Substitutions in a minibinder against ribosome-binding factor A

The target, ribosome-binding factor A from Clostridia: MPNYRGGRINEEFKREISNIIQNEIKDPRLTAMISVTDVKVTKDLKYAKVYVSIFSTKEEEKKDNFTALKSASGFIRKILGQRINVRHNPEILFELDDSINYAMHIDELIQKVKDK

The starting design, a 94-residue minibinder: QPPSRVSEEAFQQALEMFLFLIDRAEILIEIVRDFRRDGRDPSAAEELLRLVLRLAQKVLVAYRTNAQADNPEQVRNVREMERLLREVRAEAAQ

The predicted pose of the binder on its target:
């Protein structure tokens, strides 16, 4: 029975990248709680776009953590190549998922909804 | 196991954010119900409820991913957060 692999590859990369970020990066700039929220691997396996949320009330800490993640792209790619058996090991491109910032404004948003 | 790179303070902040979001989701569920009962359009409240639940899920995933298996408090918190989110989602689906 053929297996669908498109969504499976994204989830496999998401799981492994999450593990690497939590357990394998030793950069002291990684101080915040970080979540990989989505991974989108291109069909040709050249790129893996990795969306991350960085949980901090301090904007400078968020910037430092994101910079540290970007500087670790090559290291993460190397570890992935050891753990995931794919034809081509994709380049890691980090994107910031800013959606958690809405948490700081939820009460304002609730009031606007109540006024409608 | 190597020590977590994430501080106890960060775990506490994430738990507090999660509980805050759960509480607001419960408020939004009631707003949706009130709007439906009163003949008002609930769609904006429903959209915001979906956003709040997505945010709570993201915080839960971050907490769970960073939690250490040998830390009983963190394990209990993950279990409790999973239960609360499951319950609120079930309530929202009514």
């Amino acid at each position: 029975m053929p297996n669908y692999r498109g969504g499976r590859i994204n989830e496999e990369f998401k799981r492994e990248i999450s593990n690497i970020i939590q357990n394998e990066i030793k950069d002291p700039r990684l101080t915040a709680m970080i979540s990989v929220t989505d991974v989108k691997v291109t069909k040709d396996l050249k790129y893996a776009k990795v969306y991350v949320s960085i949980f901090s009330t301090k904007e400078e800490e968020k910037k430092d953590n994101f910079t540290a993640l970007k500087s670790a792209s090559g290291f993460i790619r190397k570890i992935l190549g050891q753990r995931i058996n794919v034809r081509h090991n994709p380049e890691i491109l980090f994107e910031l998922d800013d959606s958690i910032n809405y948490a700081m404004h939820i009460d304002e948003l609730i009031q606007k909804v109540k006024d409608k | 196991q190597p020590p977590s790179r994430v501080s106890e303070e960060a775990f506490q902040q994430a738990l507090e954010m999660f509980l805050f979001l759960i509480d607001r989701a419960e408020i939004l569920i009631e707003i949706v119900r009130d709007f439906r009962r009163d003949g008002r359009d609930p769609s904006a409240a429903e959209e915001l409820l979906r956003l709040v639940l997505r945010l709570a899920q993201k915080v839960l995933v971050a907490y769970r991913t960073n939690a250490q298996a040998d830390n009983p408090e963190q394990v209990r918190n993950v279990r409790e957060m999973e239960r609360l989110l499951r319950e609120v989602r079930a309530e929202a689906a009514q």

The site had two main parts. The target's strands presented a hydrophobic patch around Met33 and Phe55, and its C-terminal helix presented Ile100, Ala103, Ile106, Ile110 and Val113, with the acidic Asp97 and Asp107 nearby. The binder covered both with its first two helices and adjoining loops. All structures and effects on binding described here were computational predictions, not measurements. Each trial made one substitution in the parent sequence, meaning the best design up to that point.

In trial 1, the F35R change did not alter the binder's predicted affinity. Phe35, in the binder's first helix, had rested against target Lys114. Arginine instead touched target Val113 and hydrogen-bonded to the backbone of Val113 and Lys116, while binder Arg40 lost its bond to target Lys114. The gains and losses may have cancelled, and the substitution was not kept.

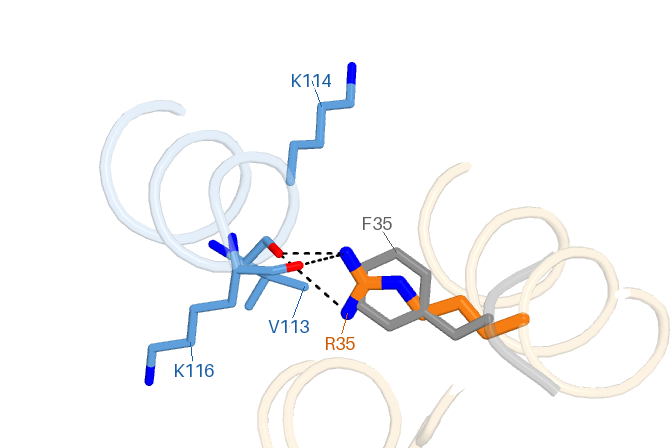
F35R beside target Val113, Lys114 and Lys116, with the old side chain in gray, the new one in orange and target residues in blue. Only one of the repeated predictions is pictured each time, with dashes for its possible hydrogen bonds; a bond that most other predictions lack is treated as absent in the text.

For Y63F, in trial 2, the takeaway was that predicted binding held steady. With or without its hydroxyl, this ring on the binder's second helix only grazed target Met33. Tyrosine stayed.

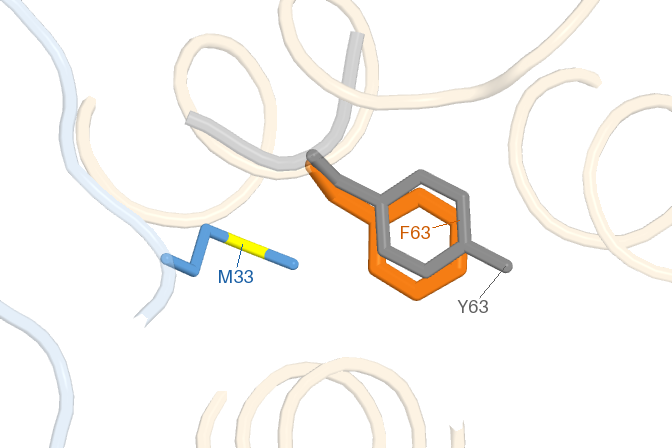
Y63F near target Met33.

Trial 3 placed I31M in the binder and left modelled binding as it was. Ile31, on the first helix, had met target Lys114. The longer methionine also reached target Val113, as did binder Ala44, but the added contact brought no evident benefit and the parent sequence stood.

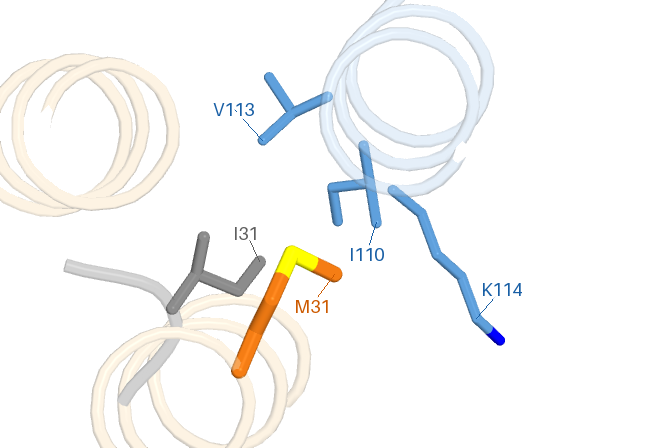
I31M with target Ile110, Val113 and Lys114.

In trial 4, A10D made predicted binding stronger. Ala10, on the binder's first helix, had hardly touched target Met33, and the aspartate sat near target Glu61, a normally unfavorable pairing of like charges. Elsewhere, binder Phe35 and Val59 gained contact with target Val113 and Ile100, respectively, while binder Arg5 lost a hydrogen bond to target Ala32. The aspartate's own contacts did not explain the gain. A10D entered the parent sequence.

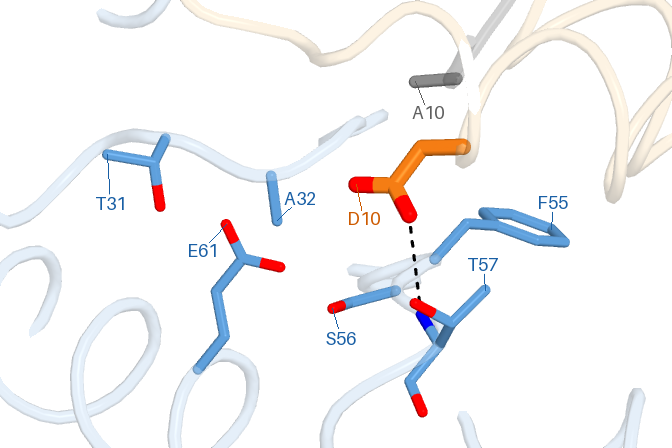
A10D with target Phe55, Ser56, Thr57 and Glu61.

The R24W change in trial 5 decreased the binder's computed affinity. Arg24, on the first helix, had lain across target Ile106 and Ile110 and formed a salt bridge with Asp107. Tryptophan touched the same residues but could not pair with the charge, which probably accounted for the decline. Arginine was retained.

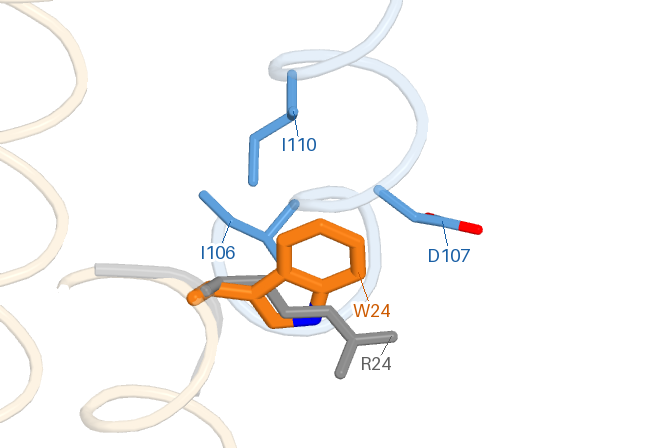
R24W against target Ile106, Asp107 and Ile110.

For Q13A, in trial 6, the prediction was that binding improved. Gln13, on the binder's first helix, had leaned on target Thr57. Alanine met target Phe55 instead, and binder Asp10 gained a hydrogen bond to Thr57. The small nonpolar side chain may have suited the aromatic ring while making room for the aspartate. Q13A was carried forward with A10D.

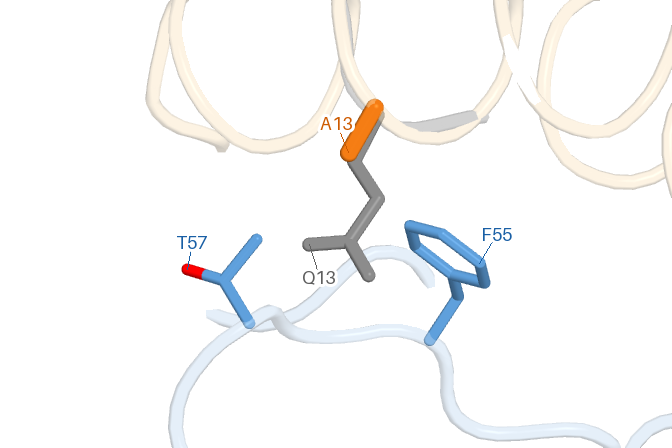
Q13A with target Phe55 and Thr57.

Trial 7 introduced V6H, which greatly weakened predicted binding. Val6, in the binder's N-terminal loop, had sat against target Met33. Histidine touched both Ala32 and Met33, and binder Arg5 made new bonds to the target backbone, but binder Asp10 lost its contact with target Ser56 and its hydrogen bonds to Thr57. The larger, more polar ring may have shifted this end of the binder. Valine stayed.

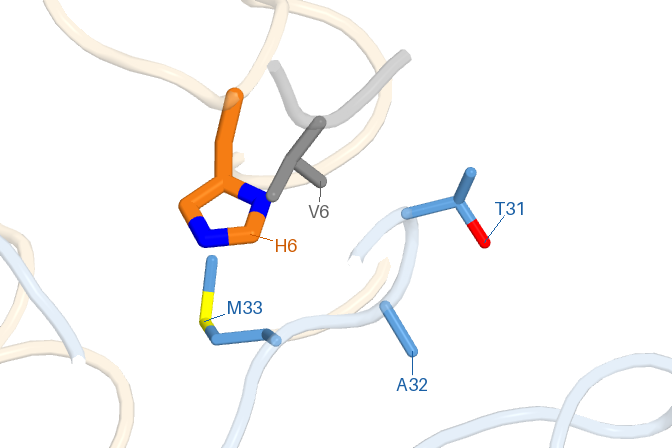
V6H beside target Thr31, Ala32 and Met33.

In trial 8, M17D made modelled binding weaker. From the binder's first helix, Met17 had reached target Phe55, Ile100 and Ala103, spanning both parts of the site. Aspartate held no lasting contact, and binder Ala13 and Ala14 also parted from Phe55. A short, charged side chain was probably a poor match for this nonpolar surface, and it was discarded.

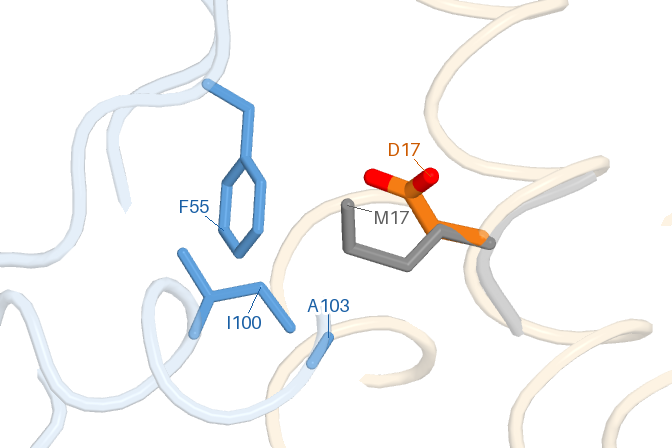
M17D with target Phe55, Ile100 and Ala103.

The E9Q change in trial 9 did not shift the expected affinity. Glutamate and glutamine alike only brushed target Thr57 from the binder's first helix, so the charge seemed to matter little. The parent sequence was unchanged.

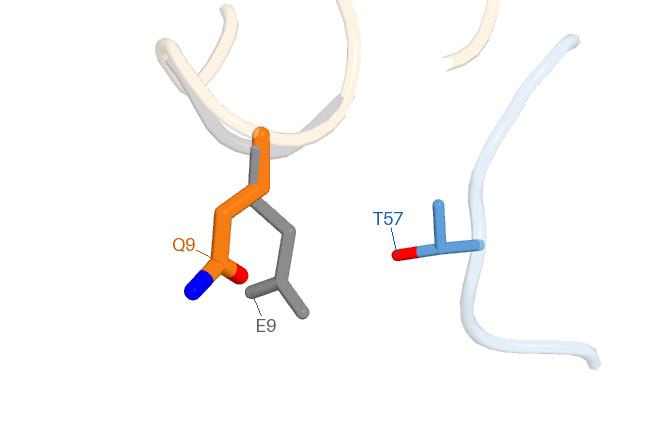
E9Q near target Thr57.

For A62L, in trial 10, the takeaway was improved predicted binding. Ala62, on the binder's second helix, had touched only target Met33, whereas leucine spread across Met33, Ile34, Ser35, Ser53 and Phe55. Binder Asp10 and Tyr63 also settled against Met33. Fuller coverage of the strands apparently outweighed losses elsewhere, including the contact between binder Met17 and target Ile100. A62L joined the parent sequence.

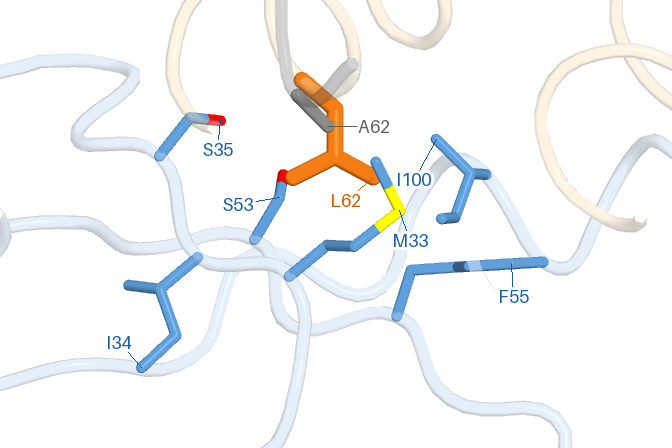
A62L with target Met33, Ile34, Ser35, Ser53 and Phe55.

Trial 11 put R40W in the binder and left computed binding much the same. Arg40, in the loop between the first two helices, had hydrogen-bonded to the backbone of target Lys114 and Lys116. Tryptophan found no stable partner, suggesting that those bonds at the target's tip contributed little. It was not adopted.

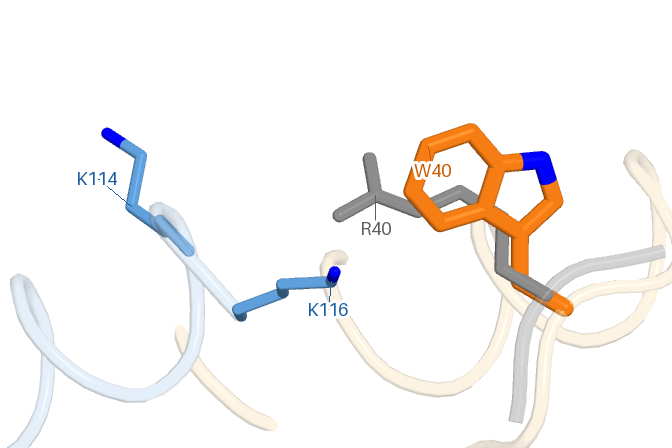
R40W near target Lys114 and Lys116.

In trial 12, F35Y made predicted binding no different. Binder Phe35 now lay against target Val113, and tyrosine traded that contact for a hydrogen bond to the same residue's backbone. As with arginine earlier, a polar contact here offered no clear advantage, so phenylalanine remained.

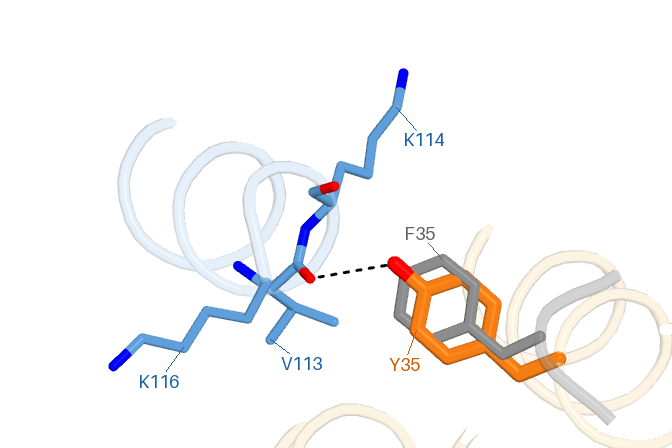
F35Y with target Val113, Lys114 and Lys116.

The R5T change in trial 13 did not alter modelled affinity. Arg5, in the binder's N-terminal loop, had hydrogen-bonded to target Gln22 and touched Leu30. Threonine bonded to the Leu30 backbone and met Thr31, while binder Pro2 reached target Asn23. One set of contacts seemed to replace the other, and the parent sequence stood.

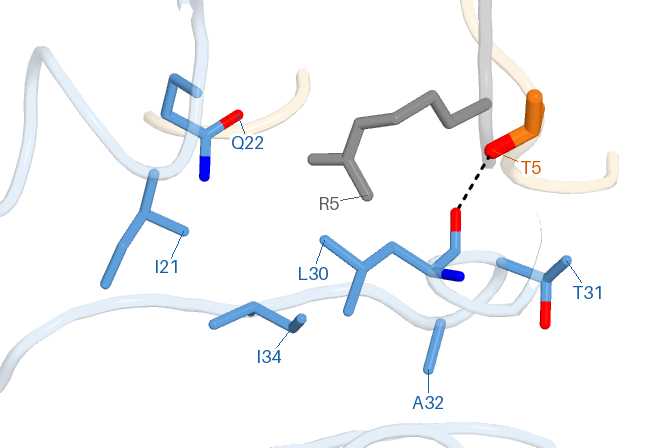
R5T with target Gln22, Leu30 and Thr31.

For A44I, in trial 14, computed binding held steady. Ala44, on the binder's second helix, had been at the limit of contact with target Val113, and even the bulkier isoleucine only skimmed Val113 and Lys116. Alanine was kept.

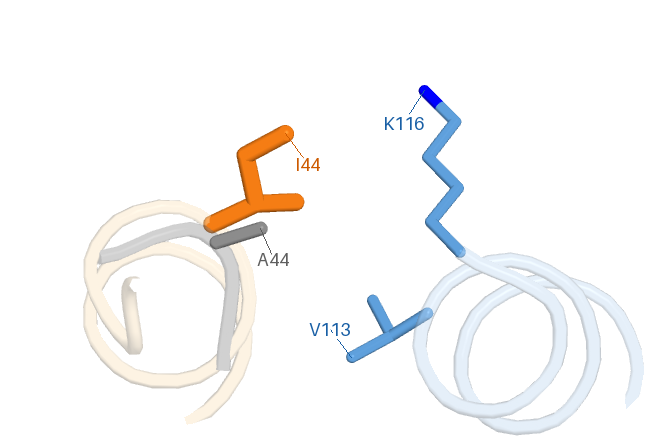
A44I near target Val113 and Lys116.

Trial 15 introduced N66Y, which weakened predicted binding. Asn66, on the binder's second helix, had touched target Met33 and hydrogen-bonded to the Ile34 backbone. Tyrosine preserved both interactions and added packing against target Gln22 and Ile34, but binder Leu62 lost target Ser53 and Phe55, and binder Asp10 lost Met33. The large ring may have disturbed more valuable packing nearby, and it was dropped.

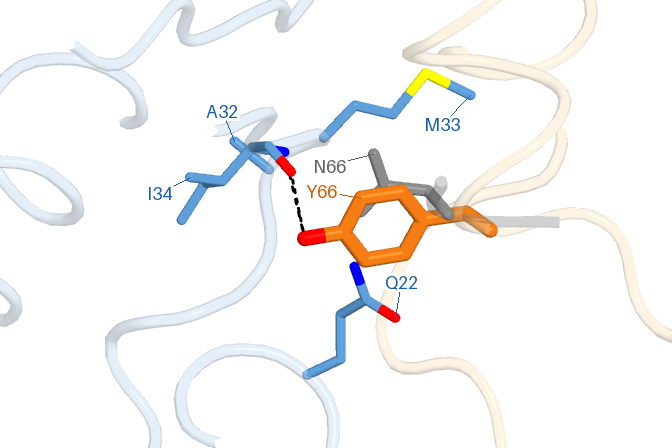
N66Y with target Gln22, Met33 and Ile34.

In trial 16, R40E made no difference to expected binding. Glutamate gave up the binder loop's bonds to target Lys114 and Lys116 and formed nothing persistent in their place. Tolerance of even a charge reversal again suggested a minor role for this position. Arginine stayed.

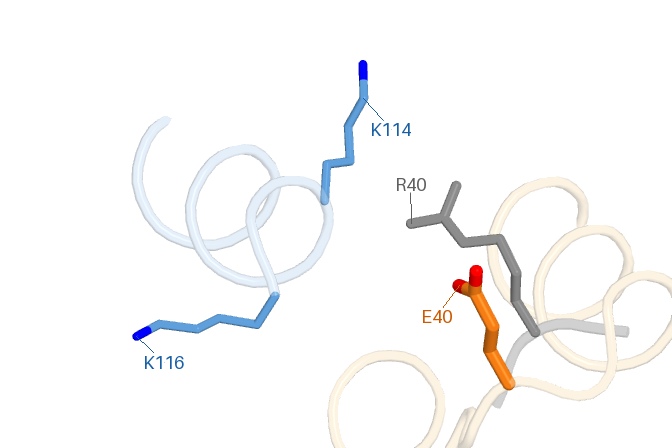
R40E near target Lys114 and Lys116.

The R24Y change in trial 17 lowered the binder's predicted affinity. Like tryptophan, tyrosine lay against target Ile106, Asp107 and Ile110 but lacked arginine's salt bridge to Asp107. The similar result with a second aromatic side chain supported the inference that the charge pair mattered. The substitution was rejected.

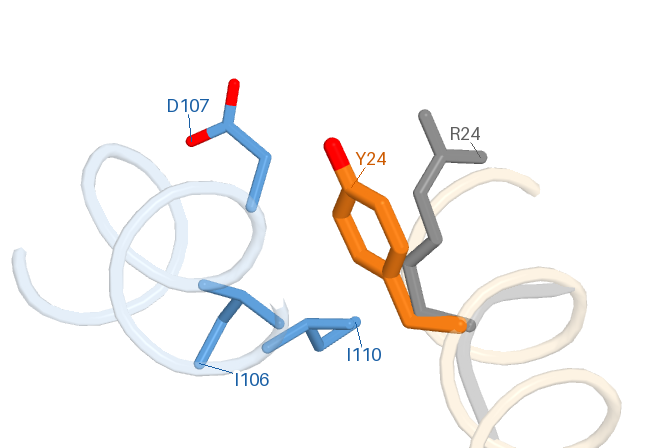
R24Y against target Ile106, Asp107 and Ile110.

For K58S, in trial 18, modelled binding held steady. Lys58, on the binder's second helix, had formed a salt bridge with target Asp97, hydrogen-bonded to Ser99 and touched Ile100. Serine barely reached Ile100, while binder Leu55 gained contact with target Ile106. This salt bridge appeared dispensable, but removing it brought no gain, so lysine remained.

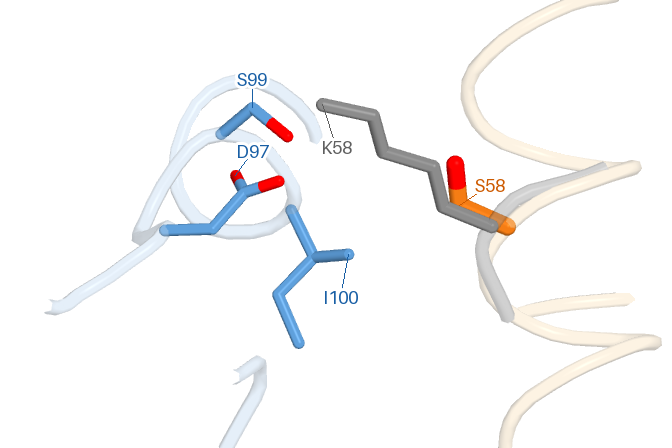
K58S with target Asp97, Ser99 and Ile100.

Trial 19 placed K58R in the binder and left predicted binding as it was. Arginine preserved lysine's links to target Asp97 and Ser99 and touched Thr37 in place of Ile100. This fitted the tolerance seen with serine, and the parent sequence was retained.

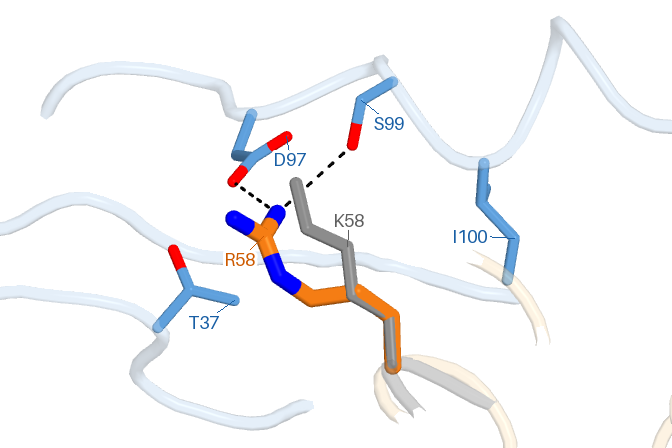
K58R with target Thr37, Asp97, Ser99 and Ile100.

The best design overall carried A10D/Q13A/A62L. It was predicted to bind far better than the starting design, and its interface was modelled with confidence.

The final sequence: QPPSRVSEEDFQAALEMFLFLIDRAEILIEIVRDFRRDGRDPSAAEELLRLVLRLAQKVLVLYRTNAQADNPEQVRNVREMERLLREVRAEAAQ

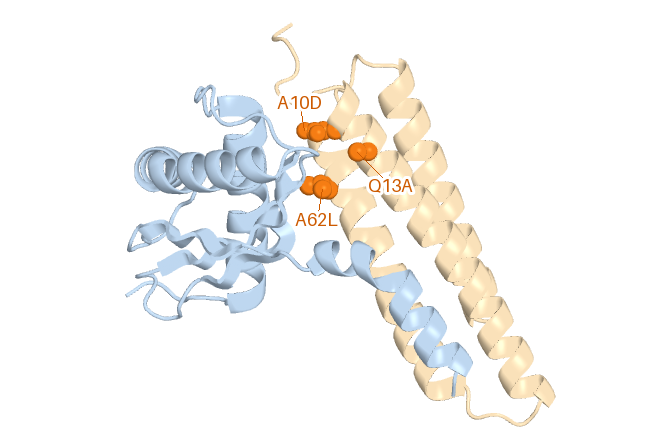
The final complex, with the target in pale blue, the binder in pale orange and the side chains of A10D/Q13A/A62L as orange spheres.

The predictions favored a binder that covered the target's Met33 and Phe55 patch with nonpolar side chains of suitable size: valine at binder position 6, a small alanine at 13, methionine at 17 and leucine at 62. Beside the patch, they favored binder Asp10, which in the final model hydrogen-bonded to target Thr57, and a compact Asn66 bonding to the backbone of target Ile34. Along the target's helix, binder Phe20, Leu28, Leu48, Val52 and Leu55 supplied hydrophobic contacts but were never varied. There the predictions favored binder Arg24, which combined packing with a salt bridge to target Asp107.

The substitutions to avoid, by these predictions, were histidine at binder position 6 above all, then aspartate at 17, an aromatic ring at 24 and tyrosine at 66. Binder positions 5, 9, 31, 35, 40, 44, 58 and 63 tolerated the substitutions tried without benefiting from them. Extra contacts near the target's C-terminal tip earned nothing, and added bulk over the strands was favored only where it seemed to fill available space, as leucine did at position 62.